Interviewer: A leucine on one of the target's loops has antibody side chains gathered around it. What are the two molecules?

Designer: The target is a DUF1326 domain-containing protein, and the binder is an antibody Fv. Every structure and outcome we discuss is a computed prediction, with no experiment behind it.

Interviewer: The target's sequence is: MLRFGQPAAAHDAPTGWSYPFACCANYDCQEVPDASIVEGARGYEIRKTGELIPMSDKRVRQSPDGKFHWCAHQAGLDAGMTICLFVPPRGF

The starting antibody is: VH: QVQLVQSGAEVKKPGSSVKVSCKASGGTFEHSPFSWVRQAPGQGLEYLGWIVLVLDKIKYNEKFKGRVTITADKSTSTAYMELSSLRSEDTAVYYCARAIPSTYSNSYRLYWGQGTMVTVSS VL: DVVMTQSPLSLPVTLGQPASISCRSSQSLLRSEGDTALYWFQQRPGQSPRRLIYKVSNRDSGVPDRFSGSGSGTDFTLKISRVEAEDVGVYYCMQSFQDIPTFGQGTKLEIK

Folding the sequences together gives this model.
Amino acid sequence: MLRFGQPAAAHDAPTGWSYPFACCANYDCQEVPDASIVEGARGYEIRKTGELIPMSDKRVRQSPDGKFHWCAHQAGLDAGMTICLFVPPRGF
Amino acid sequence: QVQLVQSGAEVKKPGSSVKVSCKASGGTFEHSPFSWVRQAPGQGLEYLGWIVLVLDKIKYNEKFKGRVTITADKSTSTAYMELSSLRSEDTAVYYCARAIPSTYSNSYRLYWGQGTMVTVSS
Amino acid sequence: DVVMTQSPLSLPVTLGQPASISCRSSQSLLRSEGDTALYWFQQRPGQSPRRLIYKVSNRDSGVPDRFSGSGSGTDFTLKISRVEAEDVGVYYCMQSFQDIPTFGQGTKLEIK
Repeated sequence: MLRFGQPAAAHDAPTGWSYPFACCANYDCQEVPDASIVEGARGYEIRKTGELIPMSDKRVRQSPDGKFHWCAHQAGLDAGMTICLFVPPRGF
Repeated sequence: QVQLVQSGAEVKKPGSSVKVSCKASGGTFEHSPFSWVRQAPGQGLEYLGWIVLVLDKIKYNEKFKGRVTITADKSTSTAYMELSSLRSEDTAVYYCARAIPSTYSNSYRLYWGQGTMVTVSS
Repeated sequence: DVVMTQSPLSLPVTLGQPASISCRSSQSLLRSEGDTALYWFQQRPGQSPRRLIYKVSNRDSGVPDRFSGSGSGTDFTLKISRVEAEDVGVYYCMQSFQDIPTFGQGTKLEIK
């Protein structure tokens, strides 16, 4: 649930839409090149970290701009692990 | 299989430095965050710091203020922790730990080295 | 720094009986992402630490279901429903809310 009237979402994508607060509370998100994410039968692999995210994982979200965006923890024991992965709509 | 093998025990004089190595096998070295934790004899656990290569980040416990240096060498799959200006209070077992993402979402496996005893005595 | 306070520090238990370990943090461990950065570790005699519970209540792979974690905000509990001989060791809670994690003092569990 997004809070109404919040003037700055936690972080804006380069293409002008706002990342949800649950994904980007601490500037956790970035647009990434297509080659950074490998789609296969088991799901999405984050090439940098080797993390595999199943297609049905609730962290997988549709990208409103057709680009990949990767949101990851920046500190703590789970640093580098995915908070949200925005993927292109079908056909990309 | 994932393994972390640390360098052997060291006996050091006050004022010197020690560099402990942690050789990793299994998985892709640069994908894993590495942490350094110590335990004085009969005492609890204390973080020294960590390195996360994929985020290009290193953080140190401020308690050690400039005495700890954490590095990693991708070509040898080895993480290092160096502690300078040693004091008797630094006598402890030093552990490295490595986090490897699980195939299941939102989790990882945490692997530990066998520990390296560092004794600081005059 | 966030201070983690455990009680009791020494916990003698009869085999087969339940055990409960309390951990309190000096501030809330709830992150803005909605999870709580509280972890439990076990260290058996002569061994390296082993994580048991991540994010308050999730058991790590291979951890028996007699171990459970609960709590919220600043107050957390690790429970063992039936203590077994292999459970002897020291248990630590740990916060990872800040950049540098901090551990509680440890609770030594032993069979009386």

How do they meet?

Designer: Numbering runs sequentially along each chain. HC and LC mark the antibody's heavy and light chains, and untagged residues are the target's. That leucine is Leu77, which lies against HC Tyr108, LC Tyr39 and LC Met94. Its neighbour Asp78 forms salt bridges with LC Arg31 and LC Lys55. Each candidate is compared with the best design so far, the template.

Interviewer: What does LC Asp99→Ser do in CDR-L3?

Designer: It is predicted to be neutral, so the template stays. The aspartate rests against Ala75, whereas serine only grazes Ala75 and Gly76, and HC Lys57 loses its hydrogen bond to the Gln74 backbone. Neither contact seems decisive.

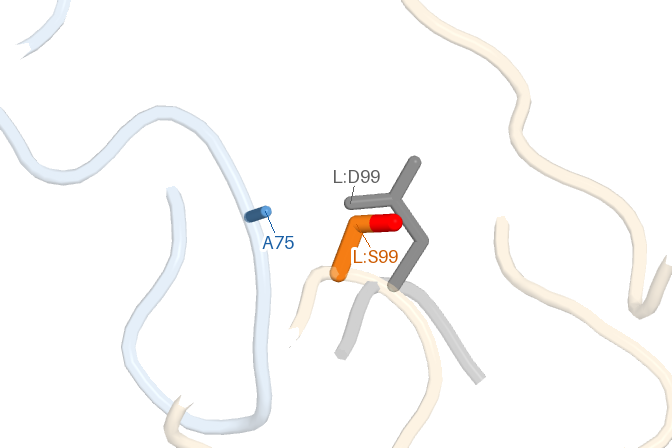
LC Asp99→Ser beside target Ala75, with the old side chain gray, the new one orange and the target blue. The close-ups each come from a single predicted structure, whose polar contacts are dashed; the text goes by what most predictions agree on, which may be fewer bonds.

Interviewer: And HC Tyr108→His + LC Ser96→Arg, in CDR-H3 and CDR-L3?

Designer: Predicted affinity decreases, and the pair is dropped. Both original residues hydrogen-bond to the Leu77 backbone, and the tyrosine also lies against Leu77, Asp78 and Met81. The candidate cannot be placed reliably on the target, and this result alone cannot apportion the blame.

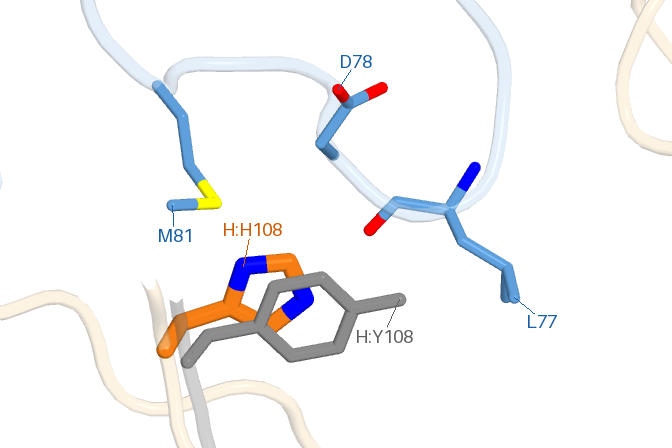
HC Tyr108→His laid onto the template's pose, with target Leu77, Asp78 and Met81.

Interviewer: How about HC Leu55→Tyr in CDR-H2?

Designer: It is predicted to weaken binding, so leucine stays. Leucine fits against Gln74 and Ala79, where a larger, rigid ring may lack room. That is an inference, since the candidate's binding geometry is uncertain.

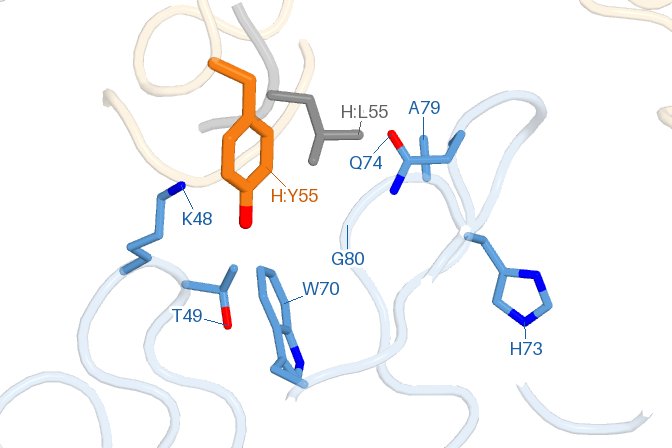
HC Leu55→Tyr overlaid on the template's pose, near target Trp70, Gln74 and Ala79.

Interviewer: What happens with LC Ser96→Arg alone?

Designer: Predicted binding is reduced, and serine is retained. Its small side chain hydrogen-bonds to the Leu77 backbone, and arginine probably crowds that loop, though no dependable pose emerges. This replacement could account for the earlier pair's decline, which leaves the histidine's effect unknown.

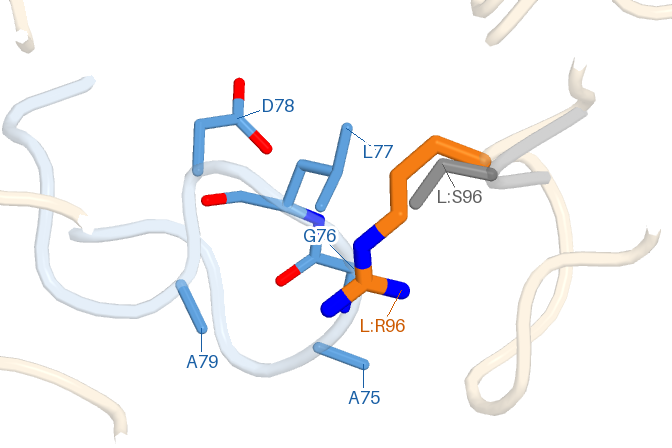
LC Ser96→Arg superimposed on the template's pose, beside target Ala75 through Ala79.

Interviewer: What about HC Tyr108→Arg?

Designer: Predicted affinity increases, making this the template. Tyrosine bonds to the Leu77 backbone, while arginine bonds to the Ala79 backbone and lies along Gly80 and Met81. Elsewhere, LC Tyr39 gains a hydrogen bond to Asp78, and HC Pro101 loses contact with Glu51. A long, flexible hydrogen-bond donor plausibly suits this loop's carbonyls, and its positive charge may complement Asp78.

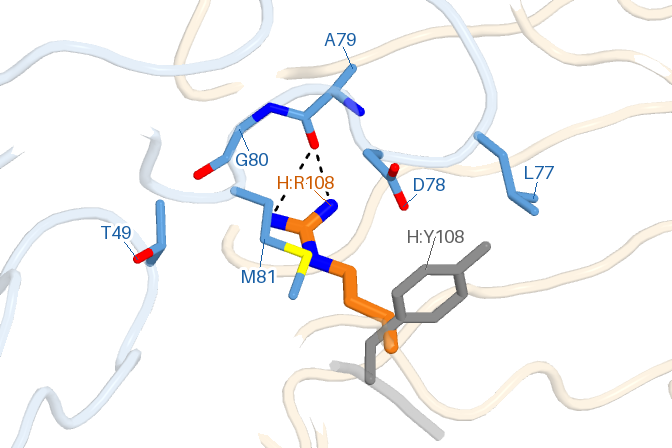
HC Tyr108→Arg with target Thr49 and Leu77 through Met81.

Interviewer: And HC Ser105→Gly, also in CDR-H3?

Designer: Predicted binding is essentially unchanged, and the template keeps serine. Neither residue makes lasting contact with the target, so there appears to be little to gain or lose.

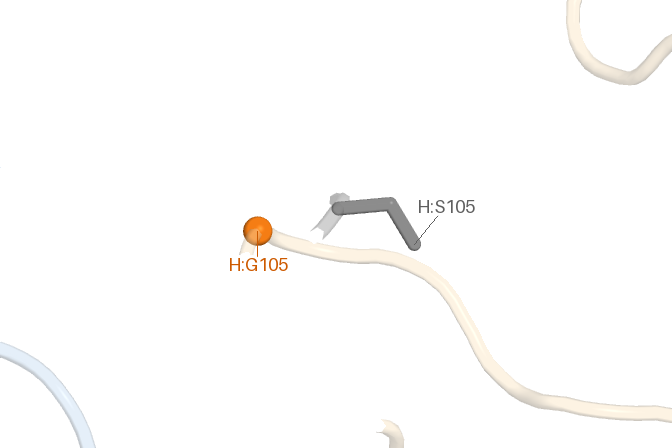
HC Ser105→Gly, with no target residue near enough to draw.

Interviewer: What does HC Leu110→Gly do in the same loop?

Designer: It is predicted to be deleterious and is not kept. In this template the leucine touches Leu77, while glycine has no steady contact. The replacement probably removes hydrophobic cover from the target's leucine and may also loosen CDR-H3.

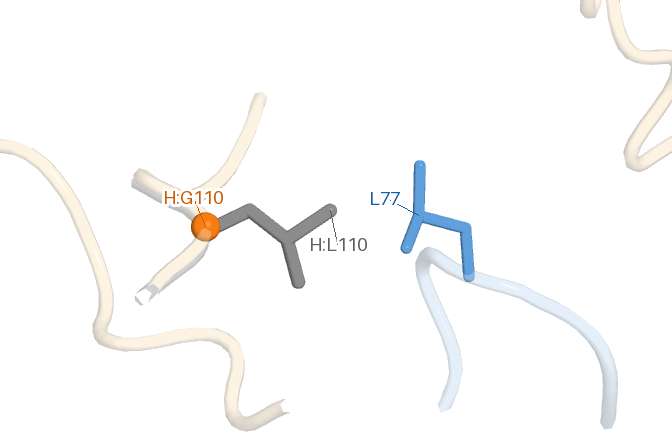
HC Leu110→Gly next to target Leu77.

Interviewer: How does HC Pro33→Ile fare in CDR-H1?

Designer: It is inferior by the score, so the template stands. Proline only brushes Ala79, and the isoleucine candidate has no trustworthy pose, so the contacts do not explain the result. Branching close to the backbone may fit poorly here.

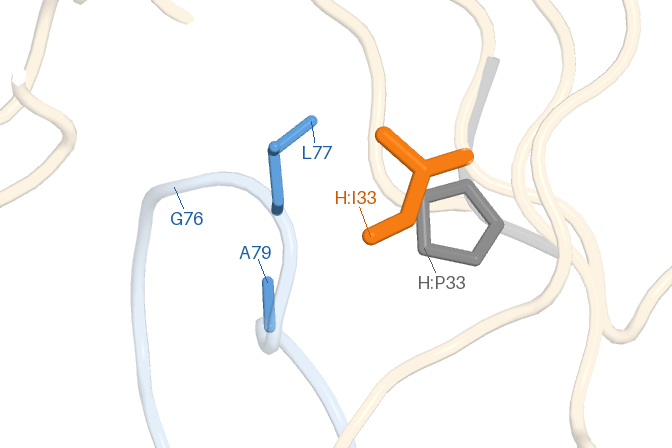
HC Pro33→Ile near target Gly76, Leu77 and Ala79.

Interviewer: And LC Arg31→Tyr in CDR-L1?

Designer: Predicted affinity decreases, and arginine stays. It forms a salt bridge with Asp78, which a neutral tyrosine cannot reproduce. Losing that charge pairing is a likely cause, although the candidate's placement is too uncertain to confirm it.

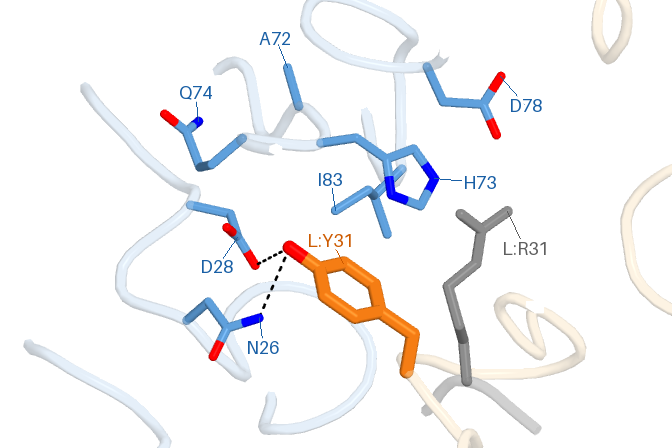
LC Arg31→Tyr among target residues including Asp28, His73 and Asp78.

Interviewer: What about nearby LC Glu33→Tyr?

Designer: It is predicted to strengthen binding and is carried forward. Glutamate hydrogen-bonds to His73 and touches both it and Ile83. Tyrosine keeps that packing, extends across Cys23, Cys24, Ala25 and Asp28, and hydrogen-bonds to Asp28 instead. LC Ser32 also trades packing against Phe21 for a bond to its backbone. The ring seems to cover more surface while removing a negative charge near Asp28.

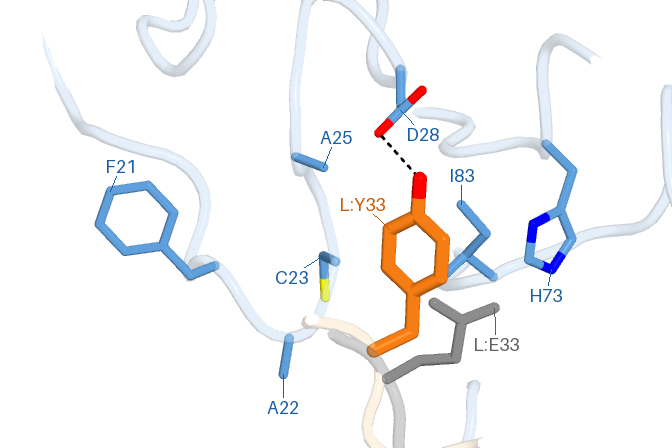
LC Glu33→Tyr with target Phe21, Cys23, Ala25, Asp28, His73 and Ile83.

Interviewer: What comes of HC Pro33→Leu + LC Met94→Ile, in CDR-H1 and CDR-L3?

Designer: The pair is predicted to be beneficial, and both enter the template. HC Leu33 settles against Leu77 and Ala79, where proline merely skims Ala79, while LC Ile94 gives up most of methionine's contact with Leu77. Framework HC Tyr47 now meets Leu77, and HC Arg108 gains a bond to the Leu77 backbone. HC Leu55 exchanges Ala79 for Trp70, and HC His31 stops packing against Lys48.

Interviewer: Why might leucine fit at HC position 33 when isoleucine does not?

Designer: Leucine branches farther from the backbone, so it may reach the target without crowding. But the LC replacement could be making room, and neither can be credited alone.

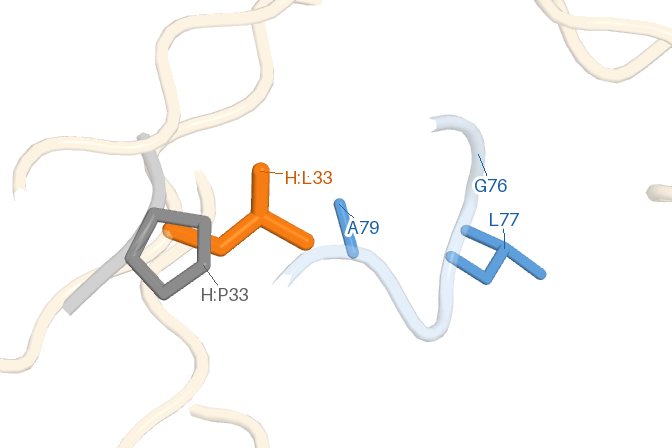
HC Pro33→Leu beside target Gly76, Leu77 and Ala79.

Interviewer: What does LC Pro101→Phe do in CDR-L3?

Designer: Predicted binding is greatly reduced, so proline remains. Proline already contacts Leu77, and phenylalanine touches Gly76 too. However, HC Leu33 loses Leu77, and HC Arg108 loses its bonds to the Leu77 and Asp78 backbone. The bulky ring seems to disturb the loop's seating, at a cost that outweighs a salt bridge gained between LC Lys55 and Asp78 and contact between HC Arg108 and Gly80.

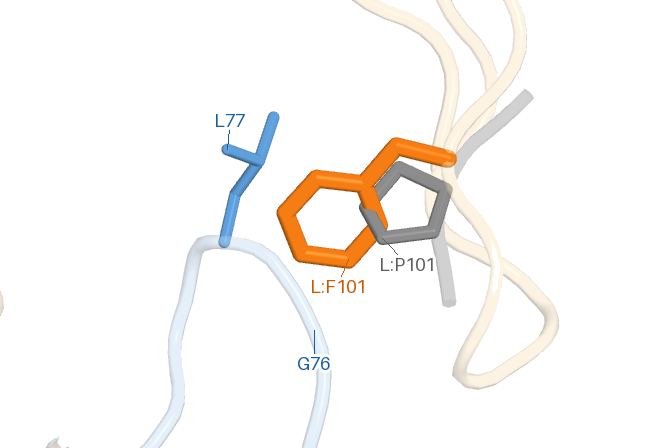
LC Pro101→Phe with target Gly76 and Leu77.

Interviewer: And HC Arg108→Tyr + LC Tyr33→Glu, which restores the starting residues there?

Designer: Predicted affinity decreases sharply, and the template is retained. HC Arg108 bonds along the backbone of Leu77, Asp78 and Ala79, whereas tyrosine bonds only at Leu77. LC Glu33 regains its His73 hydrogen bond but abandons the patch from Cys23 to Asp28. This agrees with the earlier separate gains, without showing which reversal costs more.

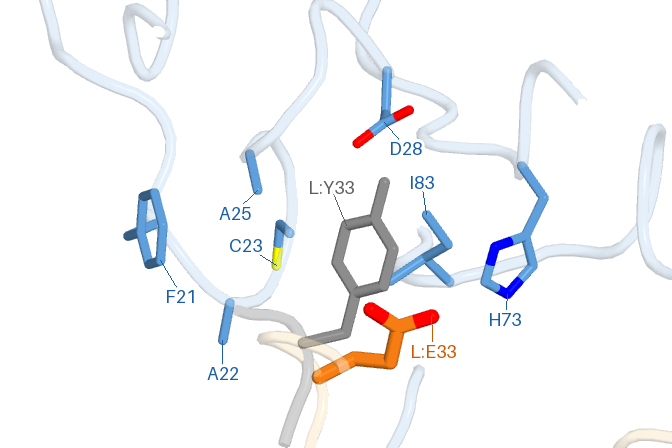
LC Tyr33→Glu facing target Cys23, Ala25, Asp28, His73 and Ile83.

Interviewer: How about HC His31→Arg + LC Asp35→Ile, in CDR-H1 and CDR-L1?

Designer: That candidate is far inferior by the score and is set aside. Histidine hydrogen-bonds to the Lys48 and Thr49 backbone, while arginine bonds to the Arg47 backbone and forms a salt bridge with Glu45. LC position 35 hardly reaches His73 with either residue. Elsewhere, LC Tyr33 gains a bond to His73, and LC Lys55 takes over from LC Arg31 as the partner of Asp78. HC Leu33 loses Leu77, and HC Arg108 loses its bond there. Disruption around Leu77 may explain the decline, but neither replacement is isolated.

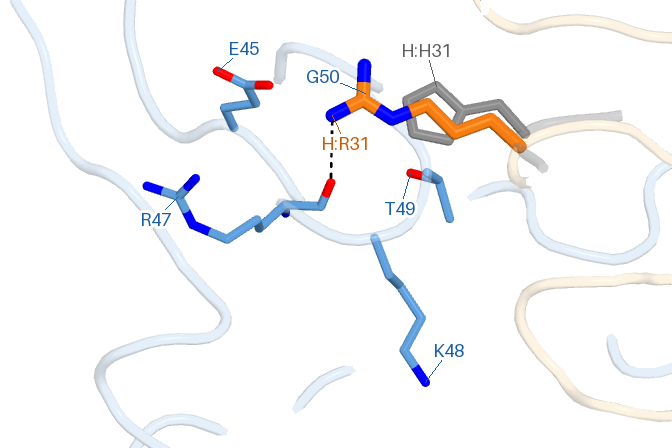
HC His31→Arg with target Glu45 and Arg47 through Gly50.

Interviewer: What about HC Tyr104→Thr + LC Asp99→Lys, in CDR-H3 and CDR-L3?

Designer: Together they are predicted to weaken binding, so neither is adopted. The tyrosine hydrogen-bonds to Arg42 and lies against Arg42, Leu52 and Pro54, while the shorter threonine holds none of these. Lysine preserves the aspartate's Ala75 contact and backbone bond to Gly76. HC Arg108 also loses its Leu77 bond. The missing ring looks the likelier cause, though lysine may contribute.

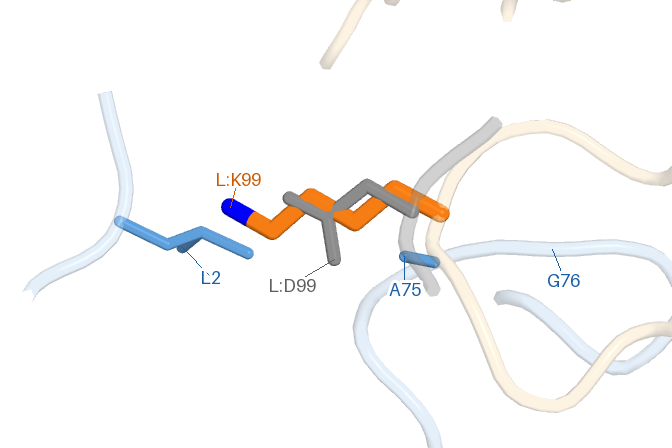
LC Asp99→Lys near target Leu2, Ala75 and Gly76.

Interviewer: And LC Ser32→Thr in CDR-L1?

Designer: It is predicted to be neutral, and serine stays. Serine hydrogen-bonds to the Phe21 backbone, whereas threonine makes only glancing contact with Phe21, Ala22 and Ala25. That bond apparently contributes little.

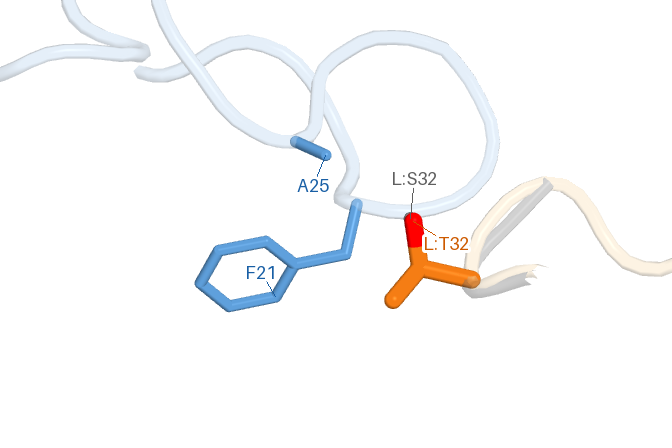
LC Ser32→Thr beside target Phe21 and Ala25.

Interviewer: Which design is best overall?

Designer: The one carrying HC Pro33→Leu + HC Tyr108→Arg + LC Glu33→Tyr + LC Met94→Ile. Its predicted binding is greatly improved over the start, and its interface is modelled with confidence.

Its sequence is: VH: QVQLVQSGAEVKKPGSSVKVSCKASGGTFEHSLFSWVRQAPGQGLEYLGWIVLVLDKIKYNEKFKGRVTITADKSTSTAYMELSSLRSEDTAVYYCARAIPSTYSNSRRLYWGQGTMVTVSS VL: DVVMTQSPLSLPVTLGQPASISCRSSQSLLRSYGDTALYWFQQRPGQSPRRLIYKVSNRDSGVPDRFSGSGSGTDFTLKISRVEAEDVGVYYCIQSFQDIPTFGQGTKLEIK

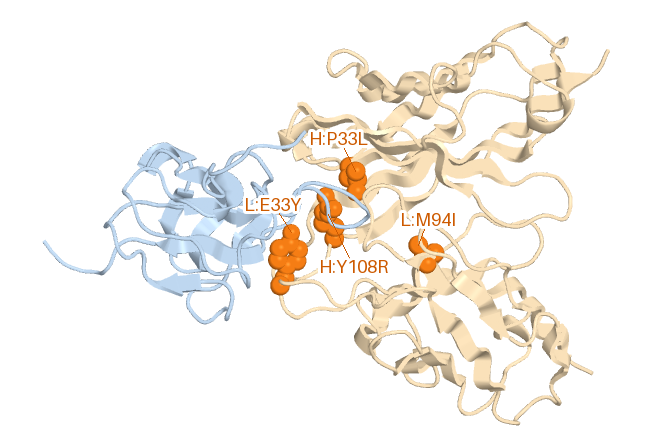
The whole final complex, with the target pale blue, the antibody pale orange and side chains that differ from the start as orange spheres.

Interviewer: So what does this target want from a binder?

Designer: The predictions favor a snug hydrophobic surround for Leu77, supplied by HC Leu33, HC Tyr47, LC Tyr39 and LC Pro101, with HC Leu110 retained. HC Leu33 is supported only together with LC Ile94. They also favor polar partners for that loop: arginine at HC position 108 along its backbone, a small serine at LC position 96, and LC Arg31 against Asp78.

Farther out, they favor tyrosine at LC position 33, reaching Asp28, and leucine at HC position 55. HC Tyr104 and HC His31 look worth keeping, though that evidence comes from paired replacements.

They disfavor arginine at LC position 96, isoleucine alone at HC position 33, and aromatic rings at HC position 55 or LC positions 31 and 101. In these predictions, a new contact or salt bridge does not compensate for loosening the hold on the Leu77 loop.